The target is an iron-molybdenum cofactor biosynthesis protein from a candidate division WOR-3 bacterium.

Target sequence: MIKKIATASEDGKVLSSHFGRAKGFVIIEVENSEIKSISFVPNSEPCGNHECDEYHGEHHSRGSKHERILKNLEGVDIVIAGGMGGAIYEELKRAGKQVFITDQRDIMEAIKLLLEGKLDNLEELLH

Starting nanobody, numbered sequentially along the chain: QVQLQESGGGLVQAGGSLRLSCAASGSYFSLLRMGWYRQAPGKEREFVATISSGGSTNYADSVKGRFTISRDNAKNTVYLQMNSLKPEDTAVYYCAVFARGYYPPGGTFEYWGQGTQVTVSS

Predicted starting complex, target first:
Amino acid sequence: MIKKIATASEDGKVLSSHFGRAKGFVIIEVENSEIKSISFVPNSEPCGNHECDEYHGEHHSRGSKHERILKNLEGVDIVIAGGMGGAIYEELKRAGKQVFITDQRDIMEAIKLLLEGKLDNLEELLH
Amino acid sequence: QVQLQESGGGLVQAGGSLRLSCAASGSYFSLLRMGWYRQAPGKEREFVATISSGGSTNYADSVKGRFTISRDNAKNTVYLQMNSLKPEDTAVYYCAVFARGYYPPGGTFEYWGQGTQVTVSS
């Protein structure tokens, strides 16, 4: 079974404490505890049908921002973050994703711990 | 970044044996598929063997039955046991790791060791 894991990061290596505002996501596909693919995907705000969000003054409401995050994470099974807001945390769980908030800093170490069943979810790090 | 360091090469007579080692950095070694490749003078680098994180192996036809790849996750090390060596096995041997996808700044998740020379005399 392939698992798809998303982490938020500024540099592709370190977990971001600001999940929704990170510069990008490291997306990792794992099968049988083996890494099959790794990609760093910039956290670009998607444009609607055309151009764009600069014409719409897009300081979206929290609900609208969360909908974009959920769309960007479509197909992702597990989310690991250094921190996130409580509301998006609950929305991700409601969408059926496992969410781990961790004090680990290195993305690859967090992935290893997750796959070994040793990554704790530290809800006290929610903001 | 994955750093890889090969060792164990040398000069050996045909029919002899050598064991190569590849030490990997990082505590996530157990999640990675590892491979051995070789490059003889004037030739392109070629596949020798791979081992999955779970221990499943695959070999080039030219080495099947003579070479064995293995791993020790506690030591972050992959090995290549080379038996019944032939002069045609003379090459620089490299260990490497790959994953699909785009991972800047390097473009891909692809790391190689520096290589270790194996010379098989007749």

All structures and effects on binding described here are a model's predictions, plausible estimates rather than measurements.

With tyrosine in place of Ser53 in the binder's CDR2, binding is expected to decrease sharply relative to the starting design. The serine lies against the target's Glu34 and hydrogen-bonds to it through both backbone and side chain. The tyrosine variant yields no reliable pose, so its contacts cannot be read, but a large ring may simply not fit here. The starting sequence remains the working design.

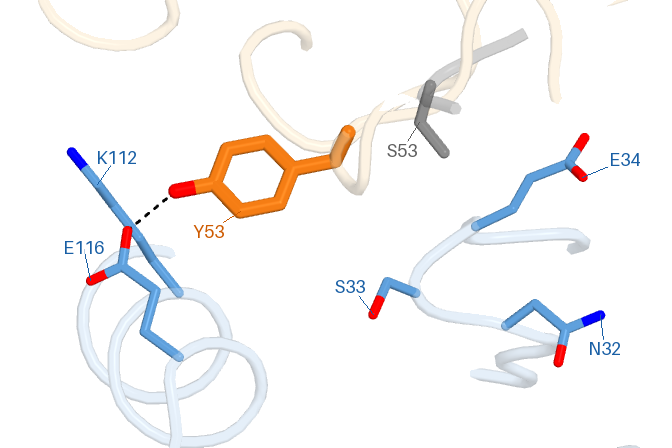
Tyrosine in place of Ser53 near target Ser33 and Glu34, with the old side chain gray, the new one orange and target residues blue. Each close-up shows one of several predicted models, with close polar atoms joined by dashes; the discussion ignores those that don't recur across predictions.

Glycine in place of Arg100, in CDR3, gives a predicted hold neither firmer nor looser than the working design's. Arginine forms a salt bridge with target Glu29 and rests against Ser37. Glycine gives up both but keeps the backbone hydrogen bonds to target Lys36 and Ile38, while the binder's Tyr28 and Leu32 gain contact with target Lys112 and Ile35, respectively. The backbone pairing probably matters more than the salt bridge. Arg100 stays.

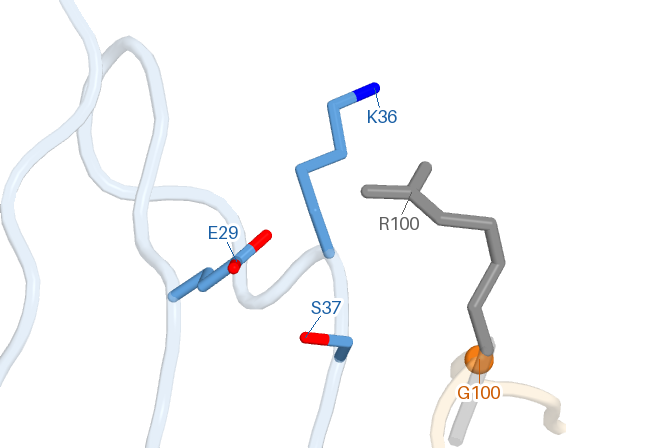
Glycine in place of Arg100, with target Glu29, Lys36 and Ser37.

The predicted effect on affinity of glutamate in place of Tyr102, also in CDR3, is beneficial. Tyrosine's backbone pairs with that of target Phe40. Glutamate keeps this pairing and adds backbone hydrogen bonds to target Ile38 and Ser39. The binder's Tyr103 now packs against target Gly12 and Val26, and Pro105 takes over from Pro104 against target Phe40. No salt bridge appears, so the gain seems to come from a better-seated loop. This variant becomes the working design.

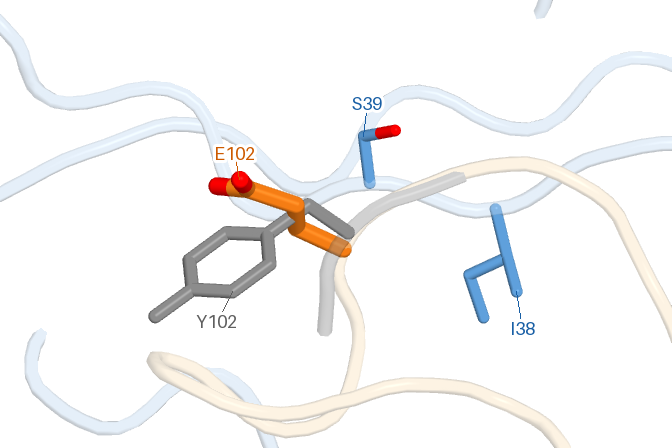
Glutamate in place of Tyr102, with target Ile38 and Ser39.

With histidine in place of Glu102, the modelled interface becomes weaker. The hydrogen bonds to target Ile38 and Ser39 disappear, leaving the pairing with Phe40. The binder's Tyr103 leaves target Val26, and Pro104 again replaces Pro105 against target Phe40. The loop thus largely returns to its arrangement with tyrosine, which suggests that a ring here hinders close seating. Glu102 is retained.

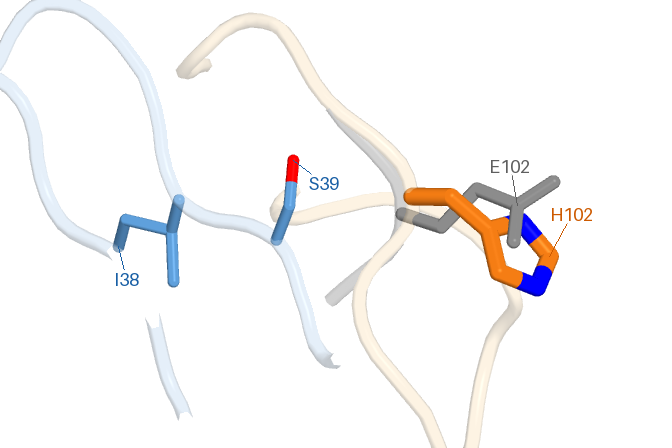
Histidine in place of Glu102, with target Ile38 and Ser39.

Calculations indicate that phenylalanine in place of Leu32, in CDR1, favors complex formation. Leucine only grazes target Ile35, whereas phenylalanine packs against both Ile35 and Met108. The larger nonpolar side chain probably fills space between this strand residue and the target's helix. That appears to outweigh the loss of backbone hydrogen bonds from binder Ser27 to target Lys112 and from binder Glu102 to target Ile38, along with binder Arg33's packing on target Glu34. The working design now carries Phe32 and Glu102.

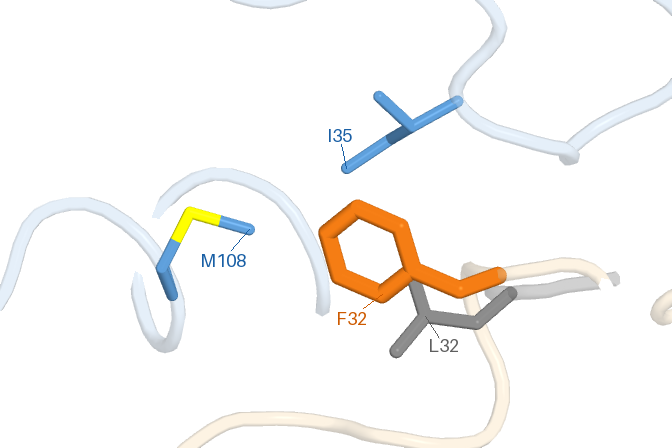
Phenylalanine in place of Leu32, with target Ile35 and Met108.

Once valine stands in place of Pro105 in CDR3, binding is expected to fall steeply. Proline rests against target Gly12 and Phe40, while valine makes no lasting contact. The binder's Tyr103 also loses its hold on target Gly12, and Glu102 its pairing with target Phe40. New packing of binder Phe32 and Ala99 on target Ile38 does not compensate. Proline restricts the backbone, so it may hold the loop in the shape its neighbors need. It is kept.

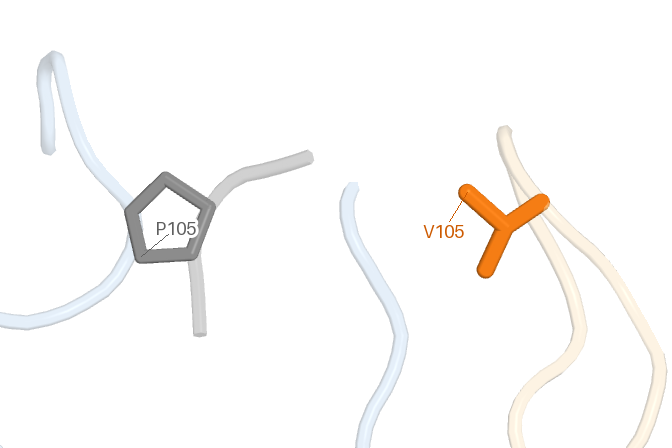
Valine in place of Pro105, with the old binder superposed on the new pose.

Judged against the working design, the variant with phenylalanine in place of Glu102 has a looser predicted hold. Its backbone still pairs with target Phe40, but the hydrogen bond to Ser39 is gone. The binder's Tyr103 stops packing on target Gly12 and Val26, and Pro104 displaces Pro105 from target Phe40. Although binder Phe32 and Ala99 gain contact with target Ile38, the pattern echoes tyrosine and histidine, strengthening the inference that rings seat this loop poorly. Glu102 stays.

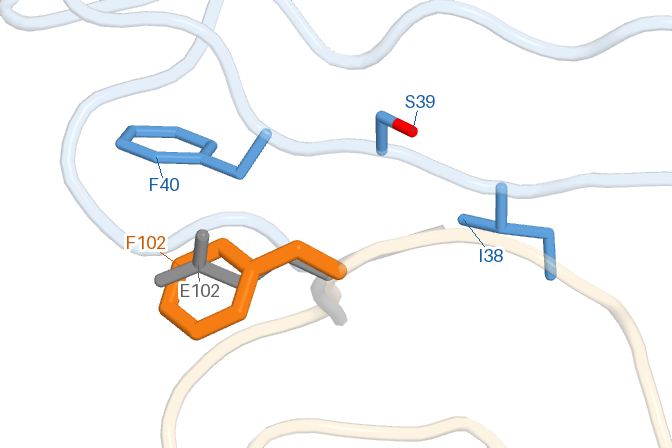
Phenylalanine in place of Glu102, with target Ile38, Ser39 and Phe40.

No appreciable effect on affinity is expected from threonine in place of Ser52 in CDR2. Either residue merely brushes target Glu34, so the extra methyl group presumably has little to engage. The binder's Glu102 regains its backbone pairing with target Ile38, without evident benefit. The working design is unchanged.

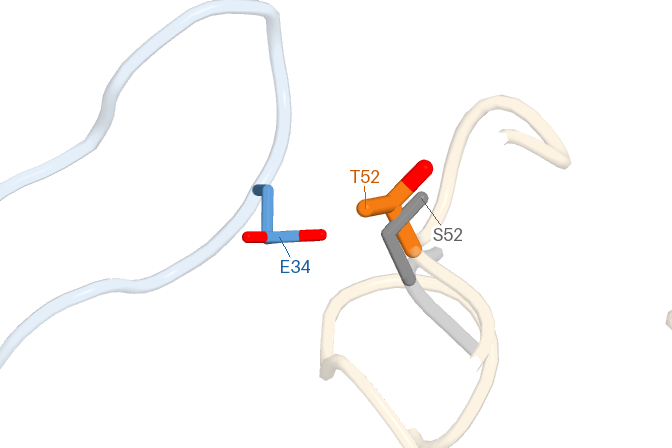
Threonine in place of Ser52, with target Glu34.

With arginine in place of Tyr103 in CDR3, the interface is predicted to become much weaker. Tyrosine packs against target Gly12, Val26 and Ile38 and hydrogen-bonds to the backbone of Gly12. Arginine finds no stable contact, probably because a flexible, charged chain suits this largely nonpolar site poorly. The binder's Glu102 loses its bonds to target Ser39 and Phe40, pairing with Ile38 instead, and binder Tyr28 leaves target Lys112. The few contacts gained do not offset this, and Tyr103 is retained.

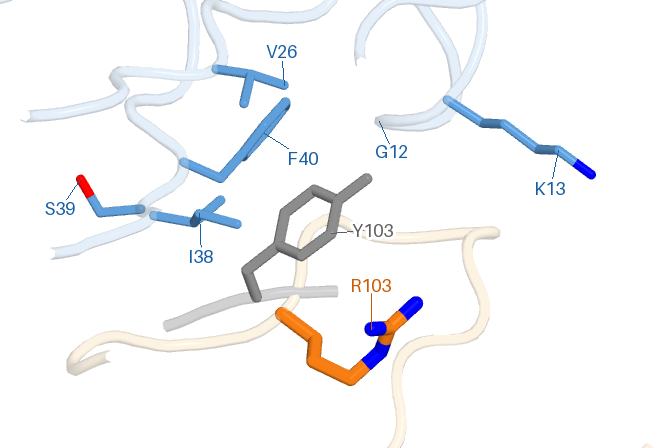
Arginine in place of Tyr103, with target Gly12, Val26, Ile38 and Phe40.

In the calculations, tryptophan in place of Arg100 disfavors complex formation. It preserves the backbone pairing with target Lys36 and Ile38 and the packing on Ser37, but not the salt bridge to Glu29. Since glycine lost that bridge at no clear cost, the bulky ring is the likelier cause. It may shift the loop, for binder Glu102 loses its bond to target Ser39 while binder Phe32 and Ala99 meet target Ile38. Arg100 remains.

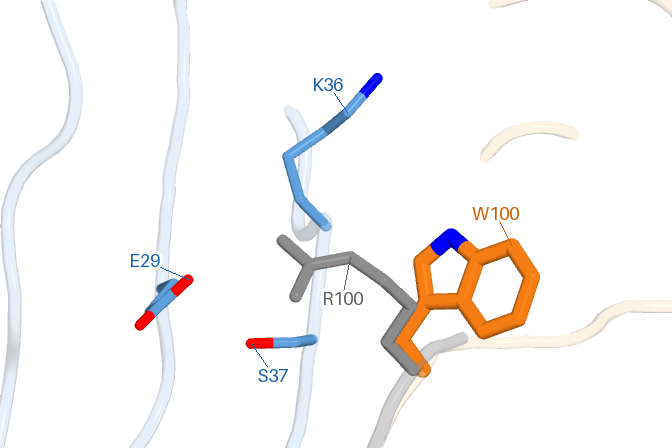
Tryptophan in place of Arg100, with target Glu29, Lys36 and Ser37.

With leucine in place of Tyr28 in CDR1, binding is expected to decrease. Tyrosine lies across Met108, Glu109 and Lys112 on the target's helix. Leucine reaches Met108 and Lys112 but misses Glu109, and the binder's Phe32 also loses Met108. The broad ring seems to cover the helix better and may help position Phe32. Tyr28 is kept.

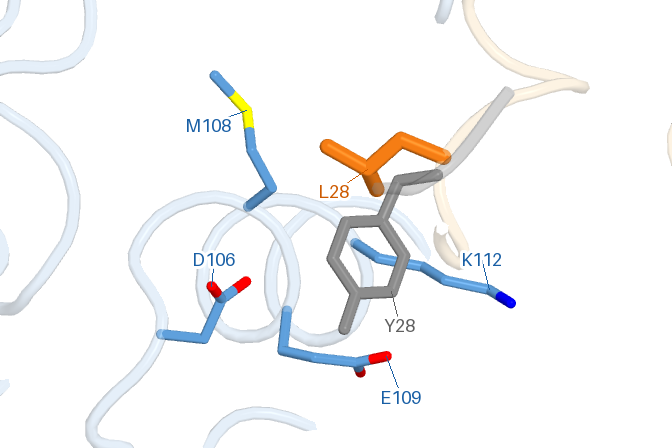
Leucine in place of Tyr28, with target Met108, Glu109 and Lys112.

Tyrosine in place of Phe32 leaves the binder with a far looser predicted hold. The ring still touches target Ile35 but trades Met108 for Ile38. Contacts also vanish between binder Tyr28 and target Lys112, binder Arg100 and target Ser37, and binder Glu102 and target Ser39. Only a hydroxyl has been added, and it probably cannot be accommodated among these nonpolar residues without displacing the ring. Phe32 stays.

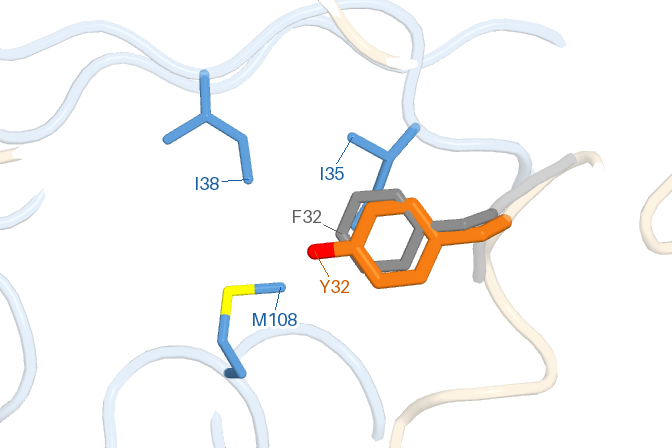
Tyrosine in place of Phe32, with target Ile35, Ile38 and Met108.

The expected effect on affinity of tyrosine in place of Leu31, in CDR1, is negligible. Leucine pairs its backbone with target Ile35 and packs against Ile35, Ile111, Lys112 and Leu115. Tyrosine keeps the pairing and the packing on Ile35 and Leu115, exchanging the rest for a hydrogen bond to target Glu116. The trade appears roughly even, and the working design keeps Leu31.

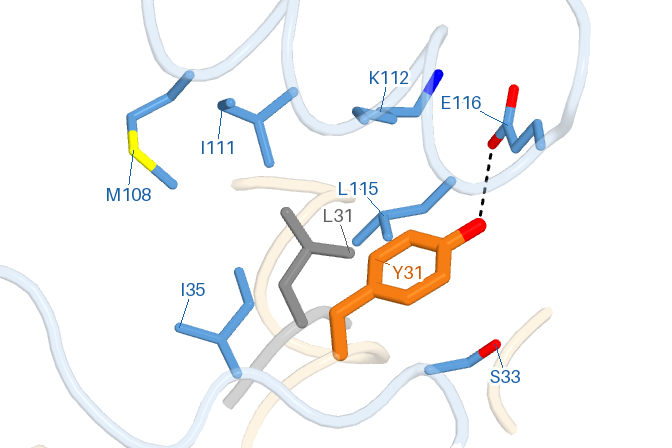
Tyrosine in place of Leu31, with target Ile35, Ile111, Lys112, Leu115 and Glu116.

With alanine in place of Tyr103, the modelled interface becomes much weaker. Alanine maintains none of tyrosine's contacts with target Gly12, Val26 and Ile38. The binder's Glu102 again loses its bonds to target Ser39 and Phe40, and only binder Phe32 gains a contact, with target Ile38. Since a small side chain fares as poorly as a long, charged one, the tyrosine itself seems to anchor the loop. It is retained.

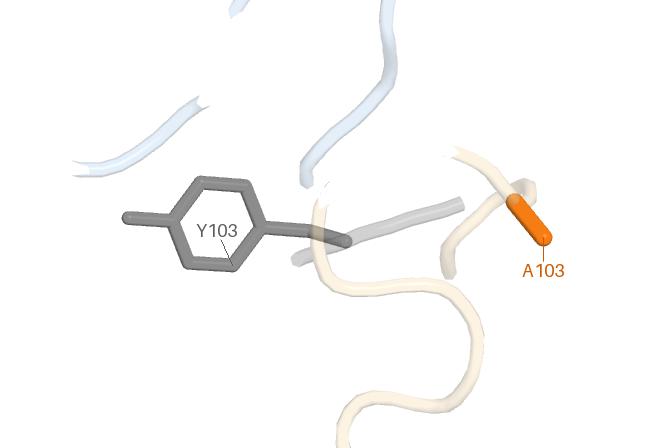
Alanine in place of Tyr103, with the old binder superposed on the new pose.

Calculations indicate that arginine in place of Glu102 is about neutral toward complex formation. It keeps the backbone hydrogen bonds to target Ser39 and Phe40 and adds pairing with Ile38. Reversing the charge thus makes little difference. What glutamate and arginine share, unlike tyrosine, histidine and phenylalanine, is a flexible chain without a ring, which plausibly lets the backbone settle against the target's strand. Glu102 stays.

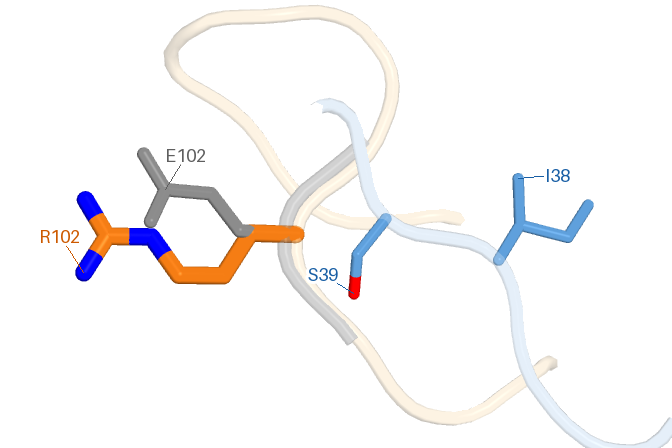
Arginine in place of Glu102, with target Ile38 and Ser39.

The best design overall carries glutamate in place of Tyr102 and phenylalanine in place of Leu32. It is predicted to bind far better than the starting nanobody, although confidence in its modelled interface is only moderate.

Final sequence: QVQLQESGGGLVQAGGSLRLSCAASGSYFSLFRMGWYRQAPGKEREFVATISSGGSTNYADSVKGRFTISRDNAKNTVYLQMNSLKPEDTAVYYCAVFARGEYPPGGTFEYWGQGTQVTVSS

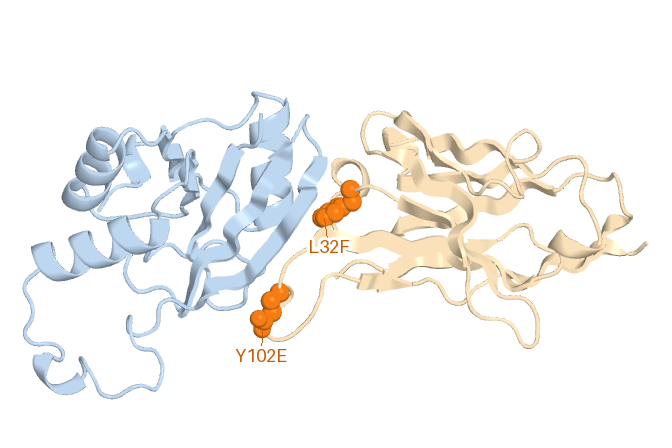
The final complex, with the target pale blue, the binder pale orange and the substituted side chains as orange spheres.

The predictions favor a binder that pairs its backbone with the target's strand from Ile35 to Phe40, through binder positions 31, 100 and 102, and packs side chains on either flank. In CDR1, they favor a broad ring at 28 against the target's helix, leucine or tyrosine at 31, and phenylalanine at 32 against target Ile35 and Met108. In CDR3, they favor a flexible, ring-free side chain of either charge at 102, tyrosine at 103 against target Gly12, Val26 and Ile38, and proline at 105. In CDR2, serine suits position 53 beside target Glu34, while 52 accepts serine or threonine. The salt bridge from position 100 appears dispensable.

The substitutions to avoid, by the same predictions, are bulky rings at 53 and 100, any of the rings tried at 102, a hydroxyl on the ring at 32, leucine at 28, and the loss of Tyr103 or Pro105.